Researcher: The target is a bacterial four helix bundle protein, and the site sets a cluster of glutamates beside aromatic and aliphatic side chains. How does a binder cover the greasy parts without stranding those charges away from water?

The target sequence is MKHRTKQFALRVIRLVESLPKRQTADVLGKQLLRSGTSVGANYRAACRAKSTADFVYKMGIVEEETDESLYWMELLVEAGIMESKKLESLIKEANELLAITVASIKTAKITK

The starting minibinder, of 66 residues, is SSPREQASWTKLLGFIRRGIRKTRRIIAATEAAPDPNSPPNQDRLNQKRQRLRRKQSVERFLEALQ

The two are predicted to dock like this:
């Protein structure tokens, strides 16, 4: 997960750098850049959690930032800024990271 | 702006407004939970309110482009 969330952040950075020079692309790109890089940062914090409750809280932030990244990518497609084909693999990775995050929270709550 | 561009902006505003409505419902549910003033619950609320403010900022930007 540390490696995958770091690679996800790097892919988001590359995507945002490739966006066309339009006001809408700039605004949406800045939002995606913030949320997409925050996924890995918060996952690293969750790995250093001092309790199960602390882990669940920090992983909740990972979940929200991953979902928000999906939200901004969907808007980039809806705005016609990016073709859905070009975002397909990054959206798939974000959905996989979201599923892993949700499962990790569920497991942490069960193994108390 | 053209009728096609106007329809595109309307669709984008609809999308962001649905996201804002969902975030408001999550905030309201969190506020209604037991012990809402505890430091952990205040941190959770602050995170969700920041998400709302980010979406509202995008909504205002899109409204200014119509």
């Amino acid at each position: 997960m540390k490696h995958r969330t770091k690679q996800f952040a790097l892919r988001v950075i590359r995507l945002v750098e490739s966006l066309p020079k339009r006001q809408t692309a700039d605004v949406l790109g800045k939002q995606l850049l913030r949320s997409g890089t925050s996924v890995g940062a918060n996952y690293r914090a969750a790995c250093r959690a001092k309790s199960t409750a602390d882990f669940v809280y920090k992983m909740g932030i990972v979940e929200e930032e991953t979902d928000e990244s999906l939200y901004w990518m969907e808007l980039l497609v809806e705005a016609g800024i990016m073709e859905s084909k070009k975002l397909e693999s990054l959206i798939k990775e974000a959905n996989e990271l979201l599923a892993i995050t949700v499962a990790s929270i569920k497991t942490a709550k069960i193994t108390k | 702006s053209s009728p096609r561009e106007q329809a595109s902006w309307t669709k984008l505003l609809g999308f962001i407004r649905r996201g804002i409505r969902k975030t408001r419902r999550i905030i309201a549910a969190t506020e209604a939970a037991p012990d809402p003033n505890s430091p952990p619950n205040q941190d959770r609320l602050n995170q969700k309110r920041q998400r709302l403010r980010r979406k509202q900022s995008v909504e205002r930007f899109l409204e200014a482009l119509q």

Modeller: We can compare mutants of the binder, each against the parent sequence, meaning the best design up to that point. All structures and outcomes here are computed predictions about the interface, not measurements.

Researcher: What does R54K+L65R do in the binder's second helix?

Modeller: It is predicted to be damaging. In the parent sequence, R54 forms a salt bridge with target E68 and lies against target Q31 and the like-charged R34, while L65 grazes target Q23 and T24. Lysine keeps the charge but lacks arginine's broad hydrogen-bonding group. That might matter, but the mutant cannot be placed reliably, and either substitution could be responsible.

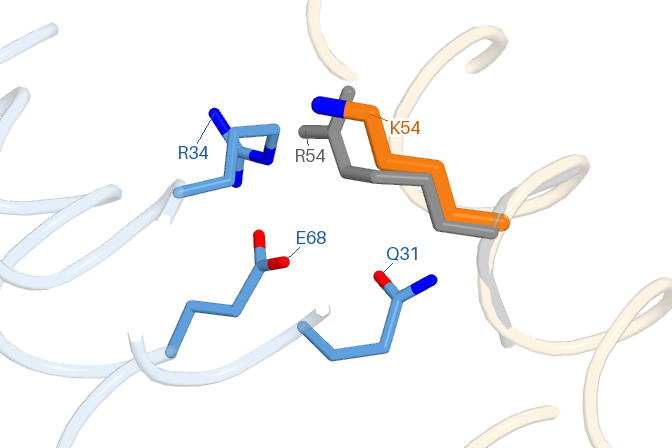
R54K is shown near target Q31, R34 and E68, with the old side chain gray, the new one orange and target residues blue. The close-ups each come from a single predicted structure, whose polar contacts are dashed; a bond that most other predictions lack is treated as absent in the text.

Researcher: And F15Y+R54Y, a tyrosine in each helix?

Modeller: Predicted binding is much weaker. Binder F15 rests on target Y71, E74, L75 and E78, where an added hydroxyl may be hard to accommodate. Tyrosine at binder position 54 cannot keep the salt bridge to target E68. Both explanations are inferences, since no dependable bound structure emerges.

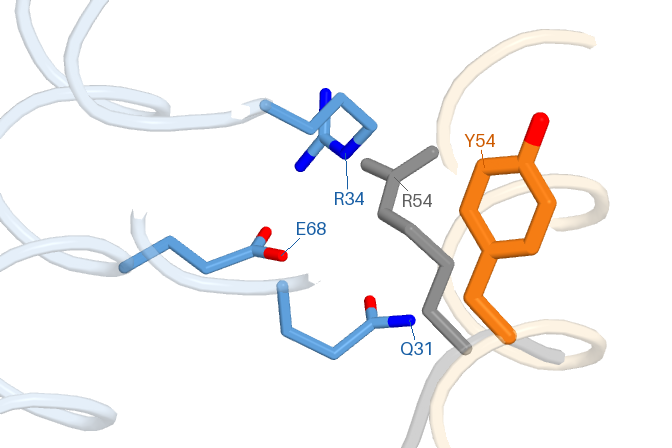
R54Y is shown with target Q31, R34 and E68.

Researcher: How about R44D+F61K, both in the second helix?

Modeller: The pair is predicted to be tolerated, without a gain, so the parent sequence stays. Binder position 44 trades contact with target Y57 for a negative charge near target E64. Binder F61 covers target Q23, T24 and V27, whereas lysine keeps only V27. Possibly in compensation, binder V58 now meets target V27 and binder L65 settles against target Q23.

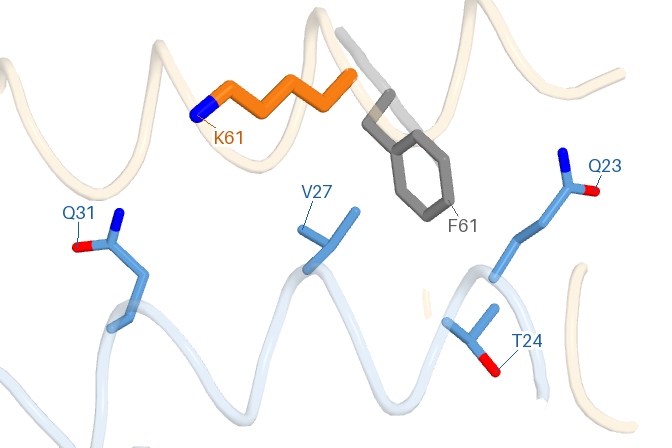
F61K is shown with target Q23, T24, V27 and Q31.

Researcher: What about V58I+F61Q, a helical turn apart?

Modeller: Predicted binding is weaker. Binder V58 fits against target Q31 and W72, so isoleucine's extra carbon may crowd that spot, while F61Q removes an aromatic contact surface. The mutant's position on the target is uncertain, and the two effects cannot be separated.

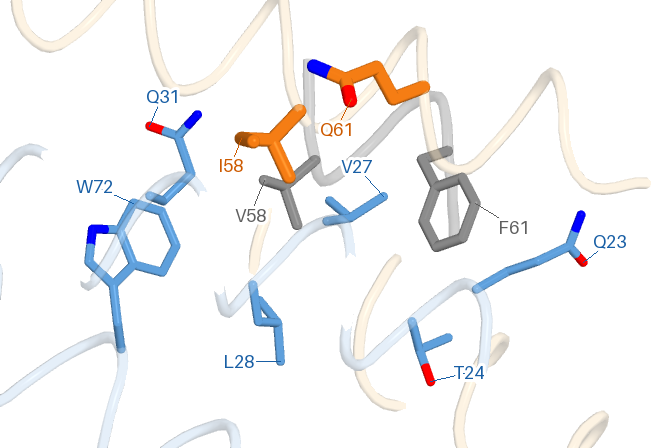
V58I+F61Q is shown with target Q23, T24, V27, L28, Q31 and W72.

Researcher: And L12I+V58Y?

Modeller: That is predicted to be severely damaging. Binder L12, in the first helix, nestles against target L75, E78 and A79, and isoleucine moves its branch closer to the backbone. Tyrosine at binder position 58 demands far more room than valine beside target Q31 and W72. A poor fit is plausible, though there is no trustworthy pose to confirm it.

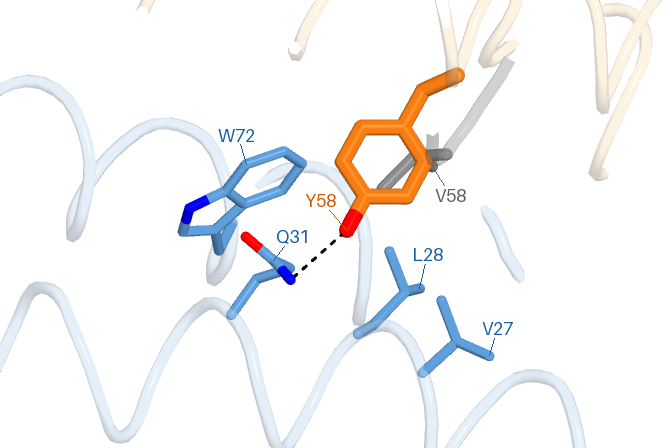
V58Y is shown with target V27, L28, Q31 and W72.

Researcher: What happens with K55L+F61Q in the second helix?

Modeller: Predicted binding is much stronger, and this mutant becomes the parent sequence. Binder L55 lies on target Y71 and W72 just as lysine does, but brings no charge to those rings, which may make burial cheaper. Binder Q61 retains only target V27. In the first helix, L12 gains target T24 and L28, and I16 shifts from target Y71 and W72 to L75. F61Q also appears in a weaker mutant, which hints at K55L, but neither substitution is seen alone.

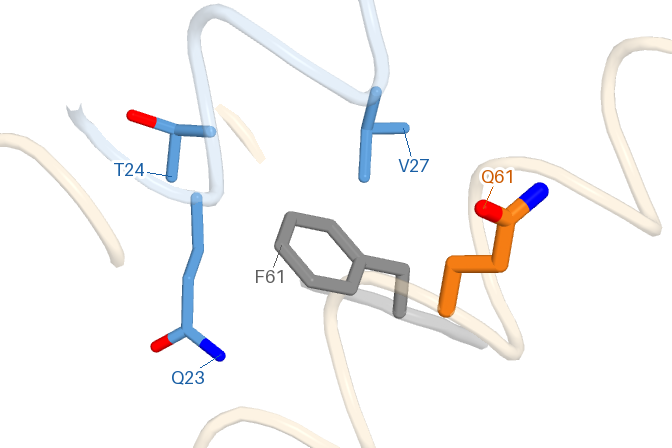
F61Q is shown with target Q23, T24 and V27.

Researcher: From there, what does Q47L+L65D do along the same helix?

Modeller: It is predicted to be neutral and is not kept. Binder Q47 touches target E64, and leucine reaches target I61 as well. Aspartate at binder position 65 keeps leucine's contact with target Q23 and adds a hydrogen bond. These added contacts bring no evident net benefit.

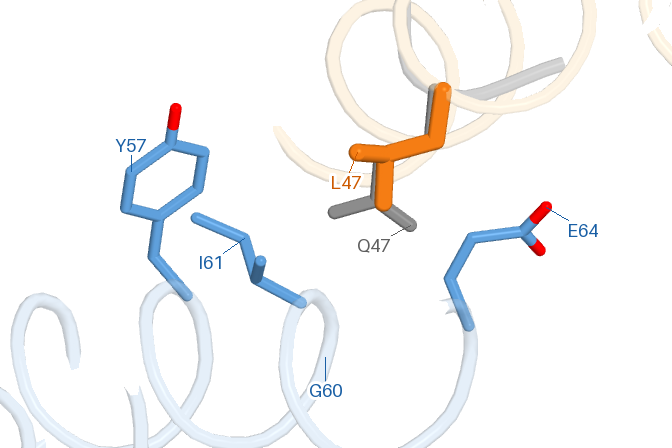
Q47L is shown with target Y57, G60, I61 and E64.

Researcher: And W9A+D43A, an alanine in each helix?

Modeller: This is predicted to be advantageous, and both are carried forward. Binder position 9 only brushes target T24 with either residue, and position 43 stays against target Y57. Elsewhere, binder E5 gains target Q23 and binder S8 gains target T24. Shedding a bulky ring may let the first helix settle, and alanine may suit the target's tyrosine better than a carboxylate does.

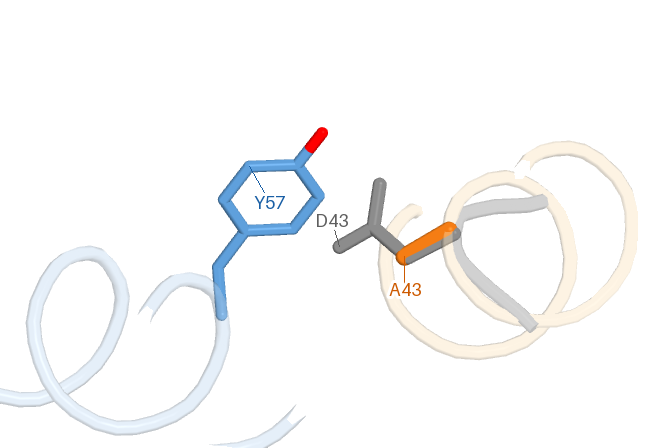
D43A is shown with target Y57.

Researcher: How does N46Y+R51N fare in the second helix?

Modeller: It is predicted to be damaging. Binder R51 forms salt bridges with target E64, D67 and E68, whereas the shorter, neutral asparagine offers just a hydrogen bond to E64. Binder position 46 loses its faint touch on target Y57. Lost charge pairing seems the likelier cost, despite new bonds from binder E5 to target R22 and T24, but the pair leaves that unproven.

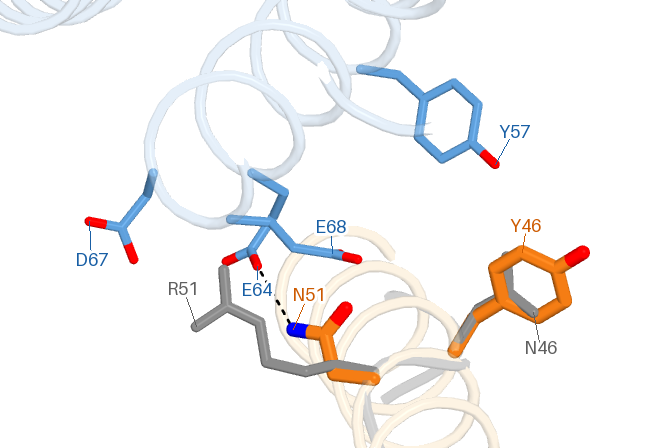
N46Y+R51N is shown with target Y57, E64, D67 and E68.

Researcher: What about S8T+Q47L?

Modeller: Predicted binding is stronger, making this the new parent sequence. In the first helix, T8 keeps serine's hydrogen bond to target R22 and contact with T24, and with its extra methyl also reaches target I81. Binder L47 again adds target I61. Binder E5 gives up packing against target Q23 but gains a salt bridge to R22 and hydrogen bonds to T24. Both substitutions extend nonpolar contact, so either may contribute.

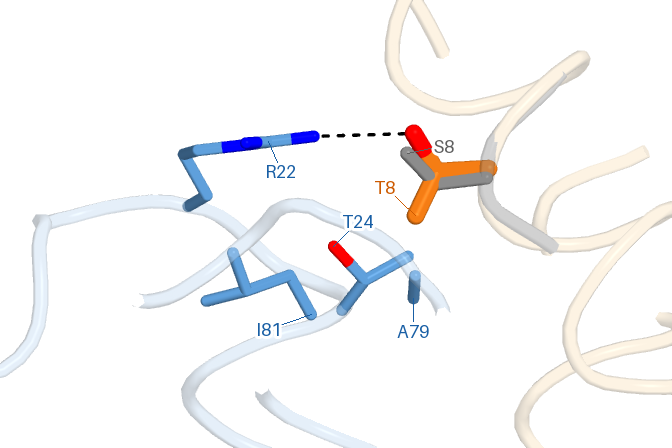
S8T is shown with target R22, T24, A79 and I81.

Researcher: And R4D+T8W, early in the first helix?

Modeller: Predicted binding is weaker. R4D removes a like charge beside target R22, but the aspartate hardly reaches that residue. Binder W8 spreads over target P20, R22, T24 and I81 without threonine's hydrogen bond. Binder E5 loses its salt bridge, and binder L12 loses target L75. The large ring may be displacing its neighbours, although R4D could share the blame.

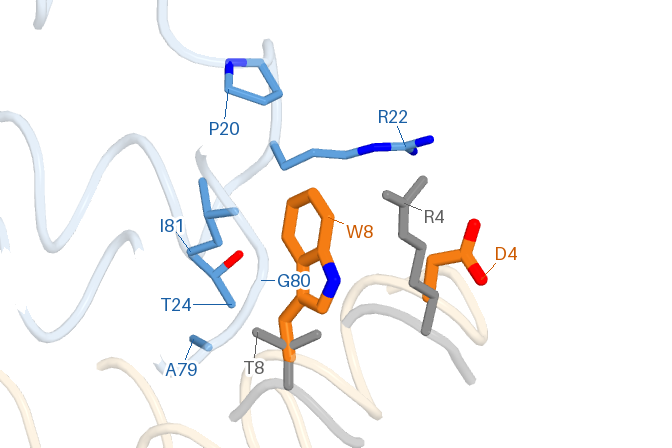
R4D+T8W is shown with target P20, R22, T24, A79, G80 and I81.

Researcher: What comes of G19M+N46W, which enlarges a residue in each helix?

Modeller: Predicted binding is about the same, so the parent sequence stands. Methionine rests on target Y71, which glycine only skims, and binder I16 also meets that ring. Binder W46 stays as marginal to target Y57 as asparagine is. Both positions seem to have spare room.

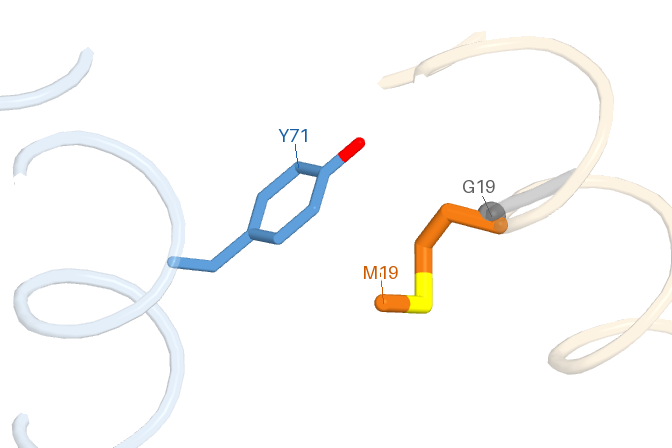
G19M is shown with target Y71.

Researcher: And S1T+A43E?

Modeller: It is predicted to be tolerated, but is not adopted. Binder position 1, in the terminal loop, scarcely reaches target Q23 either way. Glutamate at binder position 43 lies against target Y57 as alanine does, which cautions against attributing the W9A+D43A gain simply to charge removal.

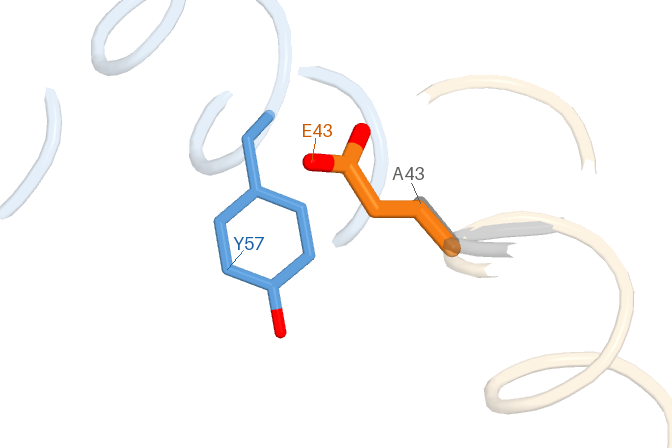
A43E is shown with target Y57.

Researcher: What does G19A+T30V do in the first helix?

Modeller: Predicted binding is essentially unchanged, and neither is kept. Binder A19 and I16 both pick up target Y71, while binder position 30 has no lasting target contact before or after. Alanine generally favors a helix more than glycine does, but no advantage shows here.

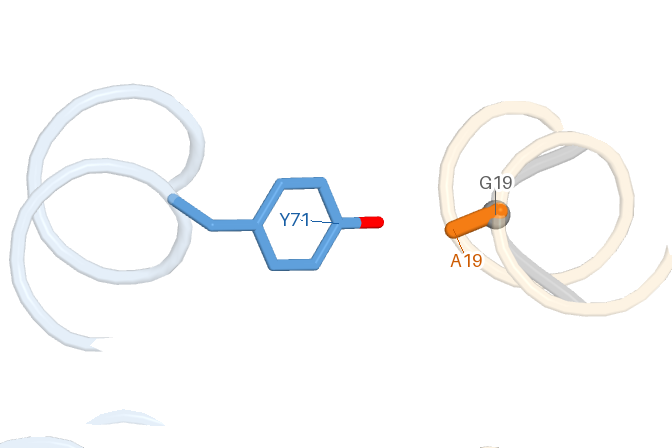
G19A is shown with target Y71.

Researcher: What if the pairing is G19A+L47R?

Modeller: That is also predicted to be neutral, leaving the parent sequence in place. The contacts with target Y71 recur. Binder R47 keeps target I61 and E64 and adds a hydrogen bond to the backbone of target G60. However, binder R51 loses its salt bridge to target E68 and its bond to the E64 backbone, so gains and losses may cancel.

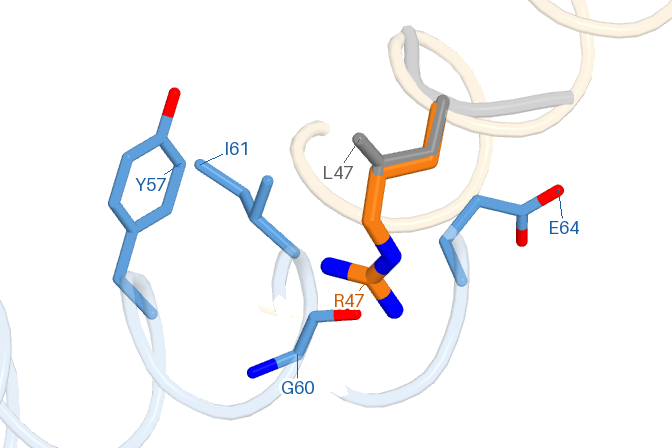
L47R is shown with target Y57, G60, I61 and E64.

Researcher: And E5D+L47R?

Modeller: The mutant is predicted to be tolerated and is not carried forward. Binder R47 makes the same trade with R51. The shorter D5 keeps the salt bridge to target R22 but loses glutamate's hydrogen bonds to target Q23 and T24. Those bonds may be dispensable, at least in this pairing.

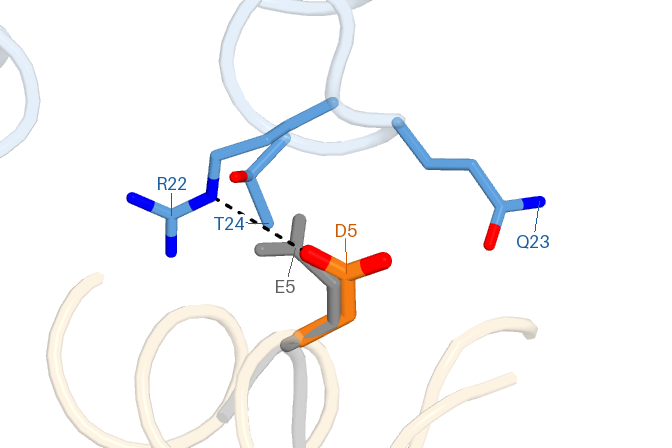
E5D is shown with target R22, Q23 and T24.

Researcher: How about S1N+K11F?

Modeller: Predicted binding holds level, so the parent sequence is retained. Binder N1 gains a hydrogen bond to target Q23. In the first helix, F11 exchanges lysine's hydrogen bond to the backbone of target E78 for packing against E78 and A79, and binder I16 moves from target L75 to Y71. This looks like an even exchange.

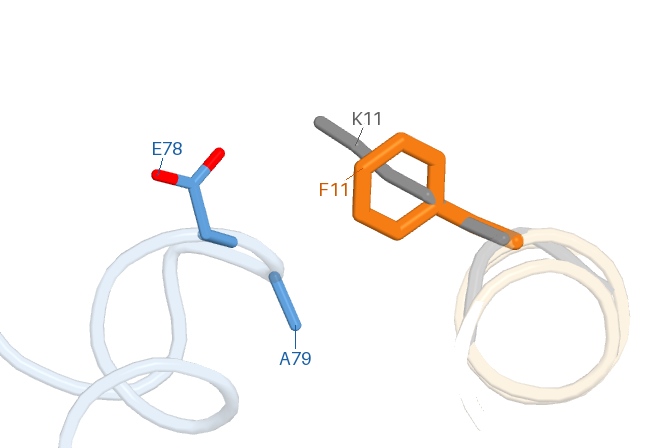
K11F is shown with target E78 and A79.

Researcher: Which design ranks best overall?

Modeller: The one carrying S8T+W9A+D43A+Q47L+K55L+F61Q. Its interface is modelled with confidence, and its predicted binding is much stronger than that of the starting design.

Its sequence is SSPREQATATKLLGFIRRGIRKTRRIIAATEAAPDPNSPPNQARLNLKRQRLRRLQSVERQLEALQ

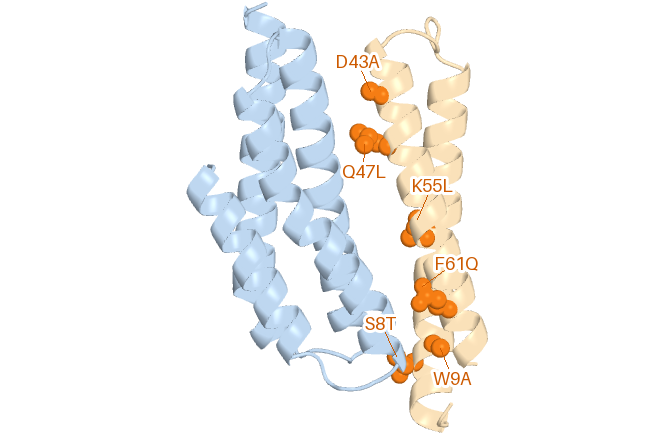
The whole final complex is shown with the target pale blue, the binder pale orange and side chains that differ from the start as orange spheres.

Researcher: So what does this target want from a binder?

Modeller: The predictions favor nonpolar side chains over the hydrophobic patch and positive ones facing the acidic cluster. Binder L12, F15, I16, L55 and V58 cover the surface around target L28, Y71, W72 and L75. Binder K48, R51 and R54 pair with the cluster of target E64, D67 and E68, with binder L47 alongside on target I61. Near target R22 and T24, the favored design has an acid at binder position 5, a small hydroxyl-bearing residue at 8 and little bulk at 9.

Binder positions 1, 11, 19, 43 and 47 accept some variety, though extra contacts often bring no predicted gain. Since substitutions come in pairs, the cautions are inferences: the predictions favor keeping the binder's arginines at 51 and 54, and avoiding a large ring at 8 or anything bulkier than valine at 58.